The surface this binder covers is mostly greasy: strands carrying leucines, isoleucine, valine and phenylalanines, edged by loops, with one arginine and one aspartate adding charge. It belongs to an ACT domain-containing protein from Candidatus Bathyarchaeota archaeon. Structures and binding changes alike were computed, and no measurement has confirmed them.

Target sequence: MNYLSNTKIIRETVERNGKVFSAFYLEFRNACVLFLSEGADSLGTLSVSIPKRTGMGGLTASSILLGDRNIVAAKLLAERLSDIVGKVALVSVFTRTADDMEASRTFLELMKKVVAKKEEKE

Starting binder, a 63-residue minibinder: MSFSDEMEALIEDLKKRGPSIEEAVEELAEFLYENLKKEFGGNPPITKERLREIFREILKDNQ

Structure prediction before any mutation:
Amino acid sequence: MNYLSNTKIIRETVERNGKVFSAFYLEFRNACVLFLSEGADSLGTLSVSIPKRTGMGGLTASSILLGDRNIVAAKLLAERLSDIVGKVALVSVFTRTADDMEASRTFLELMKKVVAKKEEKE
Amino acid sequence: MSFSDEMEALIEDLKKRGPSIEEAVEELAEFLYENLKKEFGGNPPITKERLREIFREILKDNQ
Repeated sequence: MNYLSNTKIIRETVERNGKVFSAFYLEFRNACVLFLSEGADSLGTLSVSIPKRTGMGGLTASSILLGDRNIVAAKLLAERLSDIVGKVALVSVFTRTADDMEASRTFLELMKKVVAKKEEKE
Repeated sequence: MSFSDEMEALIEDLKKRGPSIEEAVEELAEFLYENLKKEFGGNPPITKERLREIFREILKDNQ
């Protein structure tokens, strides 16, 4: 039995203020991964989160694994995705020109589109 | 070929081949590490072993 047979791949894009933002989502049985980028497909700040109900040792729900840009957005998006999906979430956030507020709002919109599309496929 | 296209191709290839979890972990960690090297000029602030640990946890309960 192939342990990856239930893996889901979902893509979404949105244009805002003349900029293109994209989402590439992978779902595994026990975790999910979401790559969020402005412009070309690029890796950015990586954050990991667990669902709040399973918070380990009473510490924060998310941590930055690498990167020093868009830290607040990366943590917020990972925490939100983890809570919505109920799994460990790894999120990458890359921007070119968008500031943190624009990026956060737009990437949250993308995340909602991904979740909606995921539920259609289920 | 873009990052997401390459990742999707890797996932589909892994699904077809059905390697062991450890082989899949190695391939995914290697892929992500090489792409991080491109973004960070050869010195990503994360080790390949750390990426293996992450993917090992991601795939662990799928047995």

In the starting model, helix 1 of the binder did much of the work. Its F3 lay against the target's F35, D41 and L43, its M7 against F24, L26 and F35, and its D5 and E8 formed salt bridges with R11. Helix 2 placed L32 and L36 by L43, and F40 by L66. Helix 3 set I54 on L65, and I58 and L59 on F28. Each mutant below was compared with the incumbent, the best design so far.

Take S4T + I11F + D61N. This mutant underperformed the incumbent in silico, by a plain margin. Binder S4 had hydrogen-bonded to the target's R11 and D41, I11 had touched F28, and D61 had met N30 through its backbone. The model gave no reliable placement for the mutant. Threonine keeps serine's hydroxyl and phenylalanine stays hydrophobic, so the old contacts don't explain the loss.

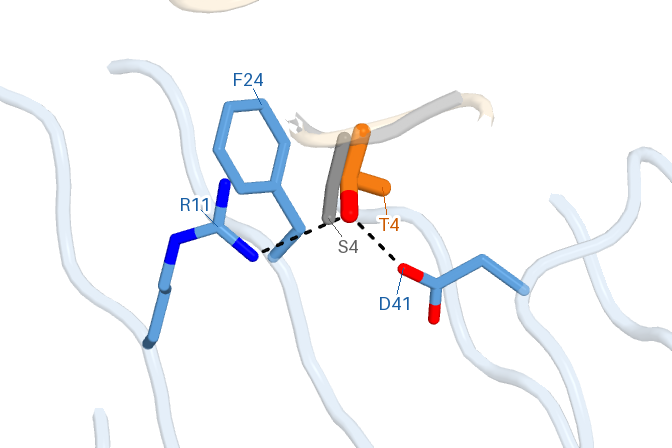
Close-up of S4T beside the target's R11, F24 and D41, with the old side chain gray, the new one orange and the target blue. Only one of the repeated predictions is pictured each time, with dashes for its possible hydrogen bonds; the text follows the consensus of the predictions, so the two can differ.

E8M + I21W + F40M was strongly disfavored by the calculation. On helix 1, E8 had paired with the target's R11 while resting on I9 and F24. On helix 2, I21 sat on Y3 and F40 on L66. No dependable pose came back. One inference is that methionine, being uncharged, left R11 without a partner, though the other two mutations were never separated from it.

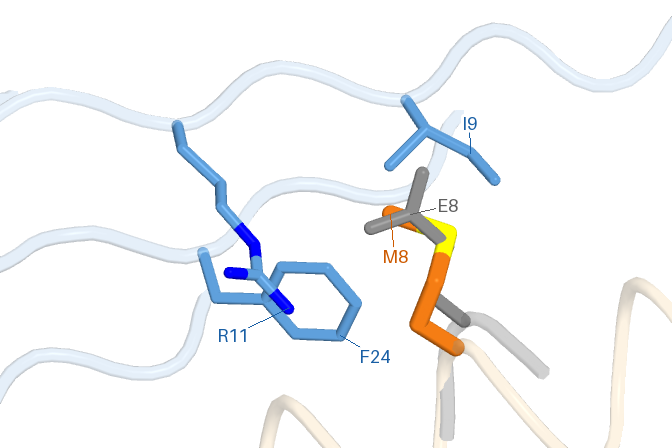
Close-up of E8M beside the target's I9, R11 and F24.

With L14A + L32Q + L59M, the prediction was strongly deleterious. These leucines had covered the target's L4, L43 and F28 respectively, and the mutant could not be placed with confidence. Glutamine is polar where L32 met a greasy leucine, which may have hurt; the smaller alanine and the methionine remain possible contributors.

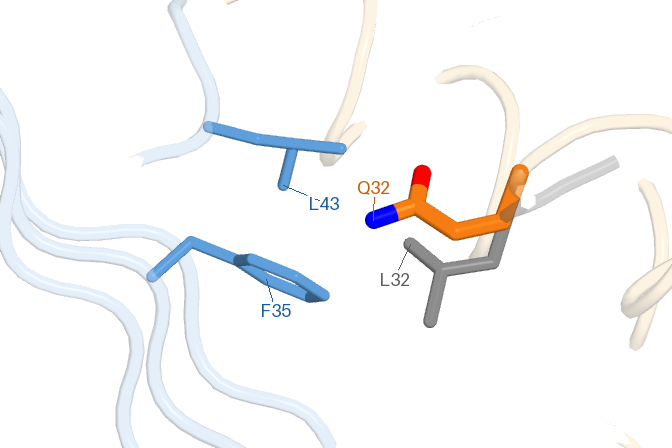
Close-up of L32Q, laid onto the earlier design's pose, beside the target's F35 and L43.

M7V + K15W + I58Y also fell far behind the incumbent in silico. M7 had rested on the target's F24, L26 and F35; K15 had covered L4 and S5, with a backbone hydrogen bond to N2; I58 had nestled against F28 and A31. The mutant's own pose was unreliable. Tyrosine is larger and more polar than isoleucine, so it may have suited that last spot poorly.

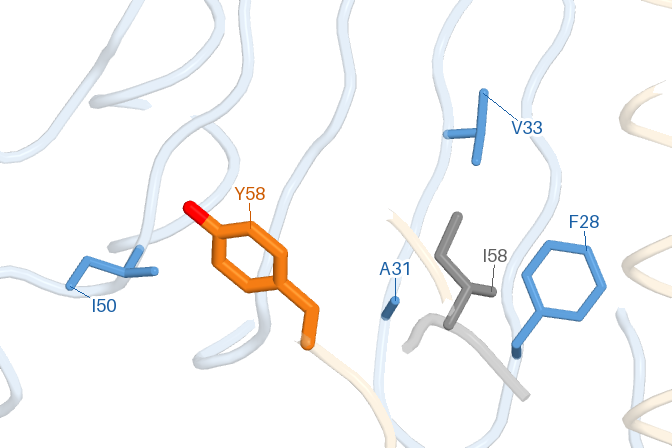
Close-up of I58Y, laid onto the earlier design's pose, beside the target's F28, A31, V33 and I50.

F40Y + I54V + N62Q was strongly favored by the calculation, and all three mutations were carried forward in a new incumbent. Y40 stayed on the target's L66, and V54 stayed on L65. In the loop after helix 3, Q62 touched N30, where N62 had touched R29. Those are small changes for so large a predicted gain; the contacts don't account for it, and no single mutation can claim it.

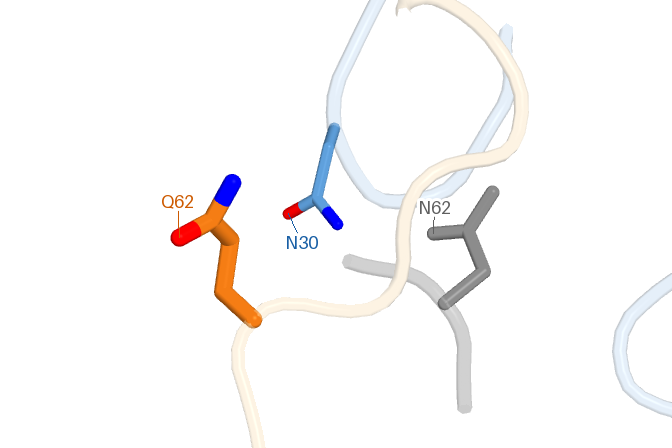
Close-up of N62Q beside the target's N30, with the old binder laid onto the new pose.

I11M + K15E + L32S was predicted to be strongly deleterious against that incumbent. There, I11 touched the target's I9, L26 and F28, K15 covered L4 and S5, and L32 lay against F35 and L43. The mutant had no trustworthy pose. Serine is small and polar, so it probably covered F35 and L43 less well than leucine, although the lysine-to-glutamate charge reversal came along too.

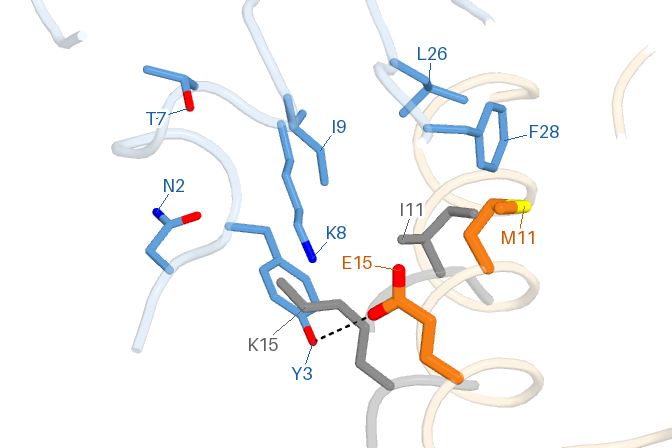
Close-up of I11M + K15E, with target residues including N2, T7, I9, L26 and F28.

Then I11F + I21Q + F55W: predicted to be neutral, so the incumbent stayed. F11 kept the target's F28 but exchanged I9 and L26 for L4 and T7. Q21 made a backbone hydrogen bond to Y3, and W55 reached F28, which F55 had not. Meanwhile binder L14 lost L4. These gains and losses may simply have offset one another.

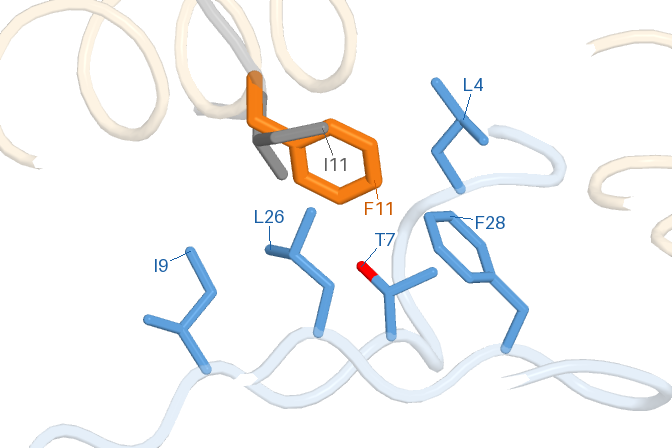
Close-up of I11F beside the target's L4, T7, I9, L26 and F28.

I21Q + E39K + F55W outperformed the incumbent in silico by a plain margin and replaced it, so all three mutations were kept. On helix 2, K39's side chain hydrogen-bonded to the backbone of the target's L43 and lay against that residue, where E39 had made only slight contact. W55 again covered F28, while Q21 had little hold on Y3. Lysine's length and charge may have helped, but E39K was not tested alone.

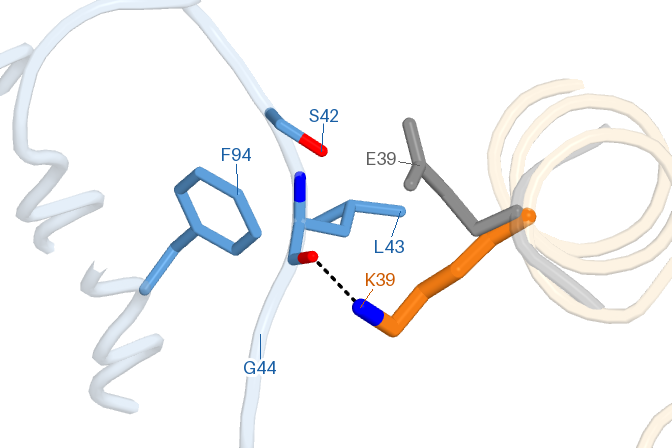
Close-up of E39K beside the target's S42, L43, G44 and F94.

F3Y + K15Y + K60Y was strongly disfavored by the calculation. Yet the binder's new Y3 kept F3's contacts with the target's F35, D41 and L43 and added a side-chain hydrogen bond to the backbone of S42. Y15 still covered L4 and S5 but lost the backbone bond to N2. Y60 kept its backbone bond to N30, and Q62 left R29. Such modest losses don't explain so large a predicted penalty.

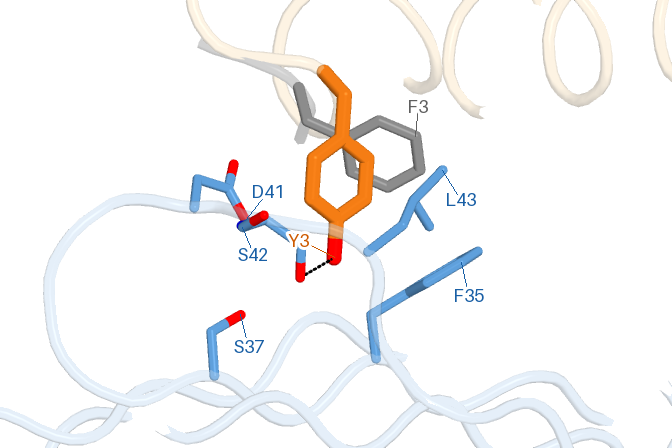
Close-up of F3Y beside the target's F35, S37, D41, S42 and L43.

What about F3L + M7V + E12R? It underperformed in silico, plainly rather than drastically. L3 held on to the target's F35, D41 and L43, but V7 lost L26, and binder S4 lost its hydrogen bonds to R11. K15 gained one to T7. Valine is smaller than methionine and probably filled less of the greasy surface, though F3L and E12R may have contributed.

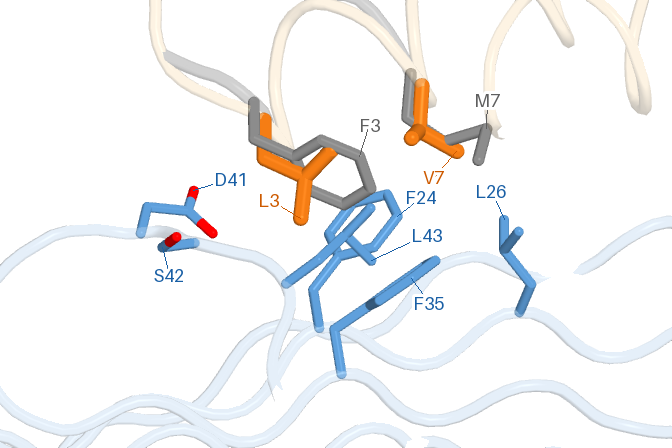
Close-up of F3L + M7V beside the target's F24, L26, F35, D41, S42 and L43.

S4T + L14I + S20P was predicted to be neutral, leaving the incumbent in place. T4 kept hydrogen bonds to the target's R11 and D41, losing only the backbone one to D41. I14 remained on L4, and P20 retained the backbone bond to Y3. Elsewhere, binder S2 let go of D41. Threonine shares serine's hydroxyl, which probably made that swap easy to absorb.

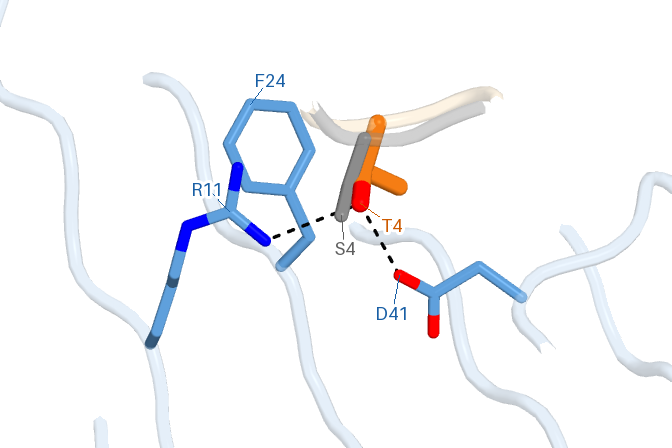
Close-up of S4T beside the target's R11, F24 and D41.

S4T + M7F + I11F matched the incumbent: the calculation neither favored nor disfavored it, and nothing was carried forward. T4 preserved every hydrogen bond to the target's R11 and D41, and F7 still covered F24, L26 and F35. F11 gave up I9 but gained L4 and T7. Binder L14 lost L4, and L32 lost L43. Phenylalanine is hydrophobic like the residues it replaced, which may be why the mutant held level.

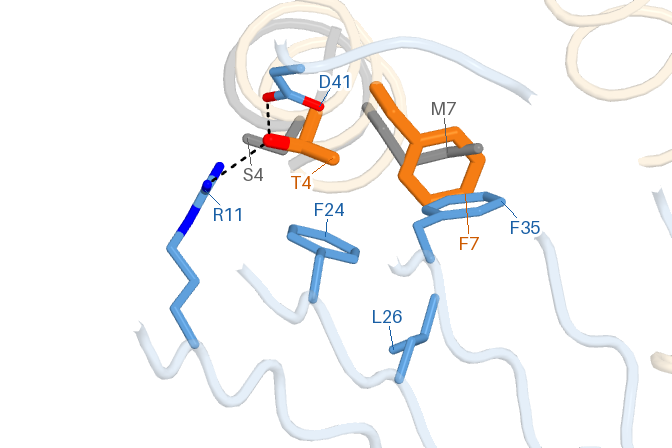
Close-up of S4T + M7F beside the target's R11, F24, L26, F35 and D41.

Q21L + R50P + L59D was predicted to be strongly deleterious. L21 actually gained contact with the target's Y3. On helix 3, D59 exchanged F28 for Y3, and P50 stayed only loosely near L65. K15 also lost its backbone bond to N2. A charged aspartate probably suited F28 less well than leucine did, but R50P, a proline placed within a helix, was never separated from it.

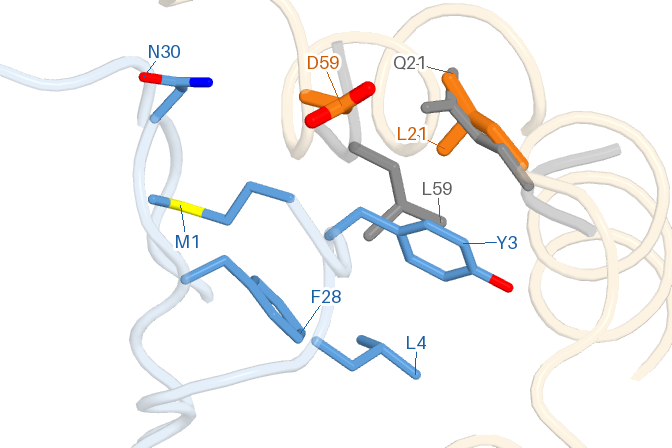
Close-up of L59D + Q21L, with target residues including Y3, L4, F28 and N30.

A24L + K60R + Q62N was disfavored by the calculation, by a plain margin. L24 kept the target's Y3 and added L4, but binder L14 lost L4 and S4 lost a hydrogen bond to R11. R60 preserved the backbone bond to N30. N62 dropped Y3 and R29, lingering near N30. Leucine's extra bulk may have crowded a place where alanine fitted, though this mutant can't prove it.

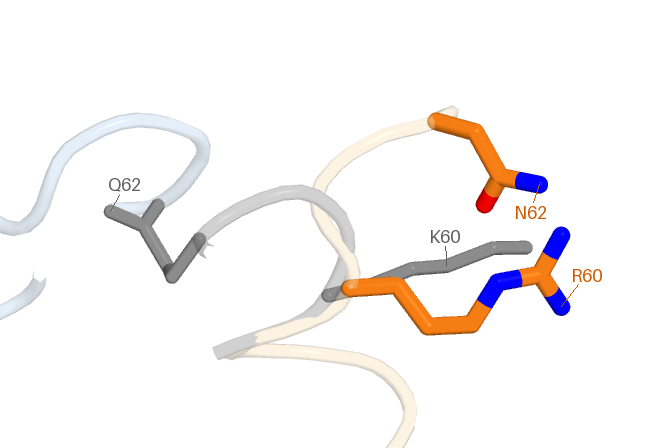
Close-up of Q62N + K60R, with the old binder laid onto the new pose and no target residue near enough to be drawn.

E8D + K15E + W55F fell far below the incumbent in silico. E8 had bridged to the target's R11, K15 had covered L4 and S5, and W55 had covered F28. The model could not settle on a pose. Aspartate keeps the negative charge but is shorter, so it may have served R11 less well; the charge reversal at position 15 is an equally open suspect.

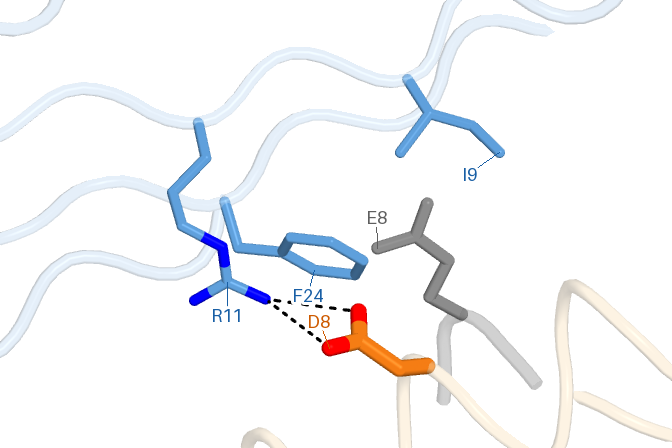
Close-up of E8D beside the target's I9, R11 and F24.

F3R + L32K + Q62L was strongly disfavored by the calculation. F3 had rested on the target's F35, D41 and L43, L32 on L43, and Q62 on Y3 and R29. Again, no pose could be trusted. Two positive charges had replaced hydrophobic side chains beside greasy residues, a plausible cause of the predicted loss, with Q62L's share unknown.

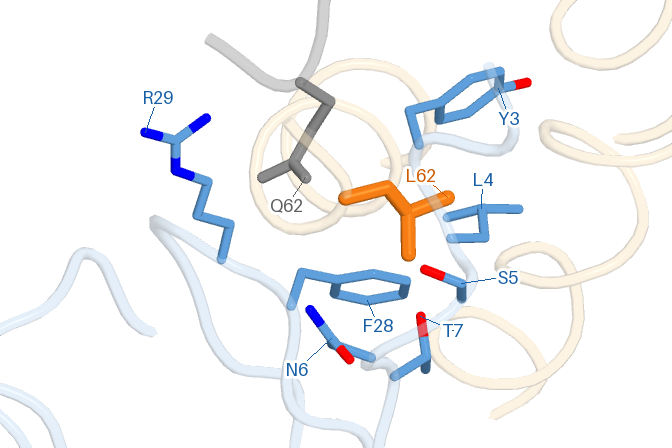
Close-up of Q62L, laid onto the earlier design's pose, with target residues including Y3, F28 and R29.

K15F + N35L + Q62N came out neutral by prediction, and the incumbent stood. F15 lost the backbone bond to the target's N2 but lay against N2 and L4. L35 made no lasting contact, and N62 moved from Y3 and R29 to N30. Binder L14 lost L4, while L59 gained Y3. Phenylalanine's greasy ring may have made up for the lost lysine contacts.

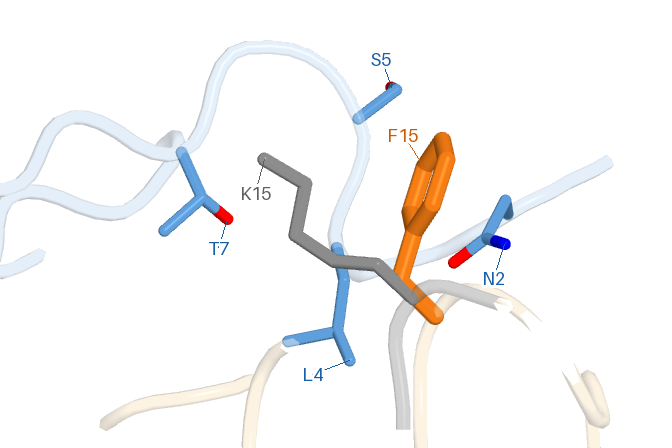
Close-up of K15F beside the target's N2, L4, S5 and T7.

E8K + L36S + I46M plainly underperformed the incumbent in silico. K8 still touched the target's I9 and F24, but its salt bridge with R11 was gone. S36 kept L66 and lost L43; M46 no longer reached L66. Lysine and arginine are both positive, so repulsion probably contributed, alongside the thinner greasy cover on helix 2.

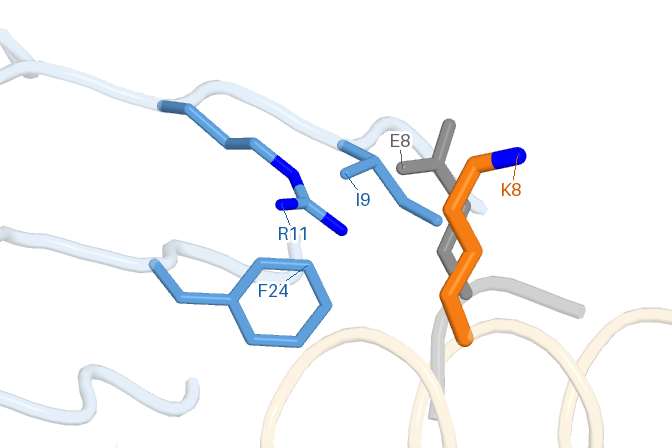
Close-up of E8K beside the target's I9, R11 and F24.

F3N + A24L + Q62M was predicted to be strongly deleterious, so the incumbent was unchanged. F3 had covered the target's F35, D41 and L43, A24 had touched Y3, and Q62 had met Y3 and R29. The mutant's placement was too uncertain to read. Polar asparagine probably made a poor substitute for phenylalanine beside F35 and L43, but the mutations arrived together.

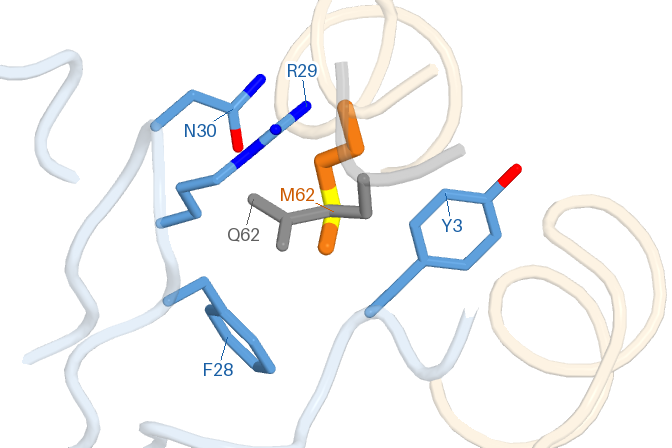
Close-up of Q62M beside the target's Y3, F28, R29 and N30.

The best design overall was therefore the incumbent carrying F40Y + I54V + N62Q and I21Q + E39K + F55W, predicted to be far better than the start.

Final binder: MSFSDEMEALIEDLKKRGPSQEEAVEELAEFLYENLKKKYGGNPPITKERLREVWREILKDQQ

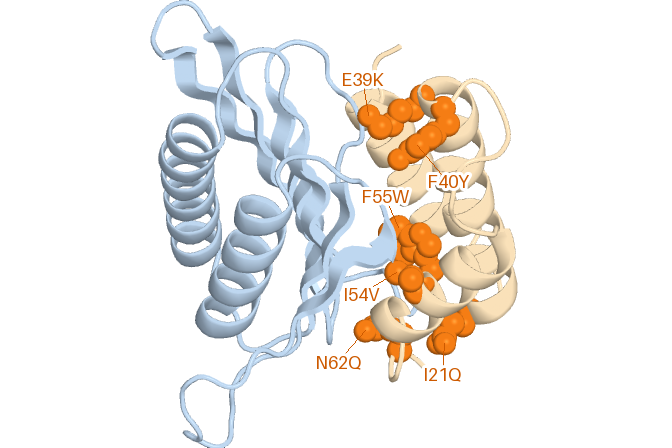
The whole final complex, target pale blue and binder pale orange, with the side chains that differ from the start as orange spheres.

So what does this target want from a binder? The predictions favor a greasy core with a few well-placed charges. At F3, an aromatic residue belongs over the target's F35 and L43; arginine and asparagine appeared only in losing mutants, as did leucine and tyrosine. L32 should stay hydrophobic by L43, since glutamine, serine and lysine all came with large predicted losses. M7 should remain bulky: phenylalanine was tolerated, while valine sat in two losing mutants.

Keep a glutamate at E8 for R11. Methionine, aspartate and lysine all accompanied losses, though never alone. D5 also bridges to R11, but was never varied. Serine or threonine can serve at position 4, and isoleucine or phenylalanine at position 11. Position 15 accepted phenylalanine in one neutral mutant, but glutamate twice came with large losses. Position 24 seems best kept small.

On the other helices, K39 by L43 and W55 on F28 are worth keeping, with credit shared among the mutations that arrived with them. L59 should probably stay hydrophobic on F28. Q62 is harder to read: asparagine was neutral in one mutant and part of a loss in another. Above all, avoid putting polar or charged side chains against the greasy strands, and avoid placing a positive charge opposite R11.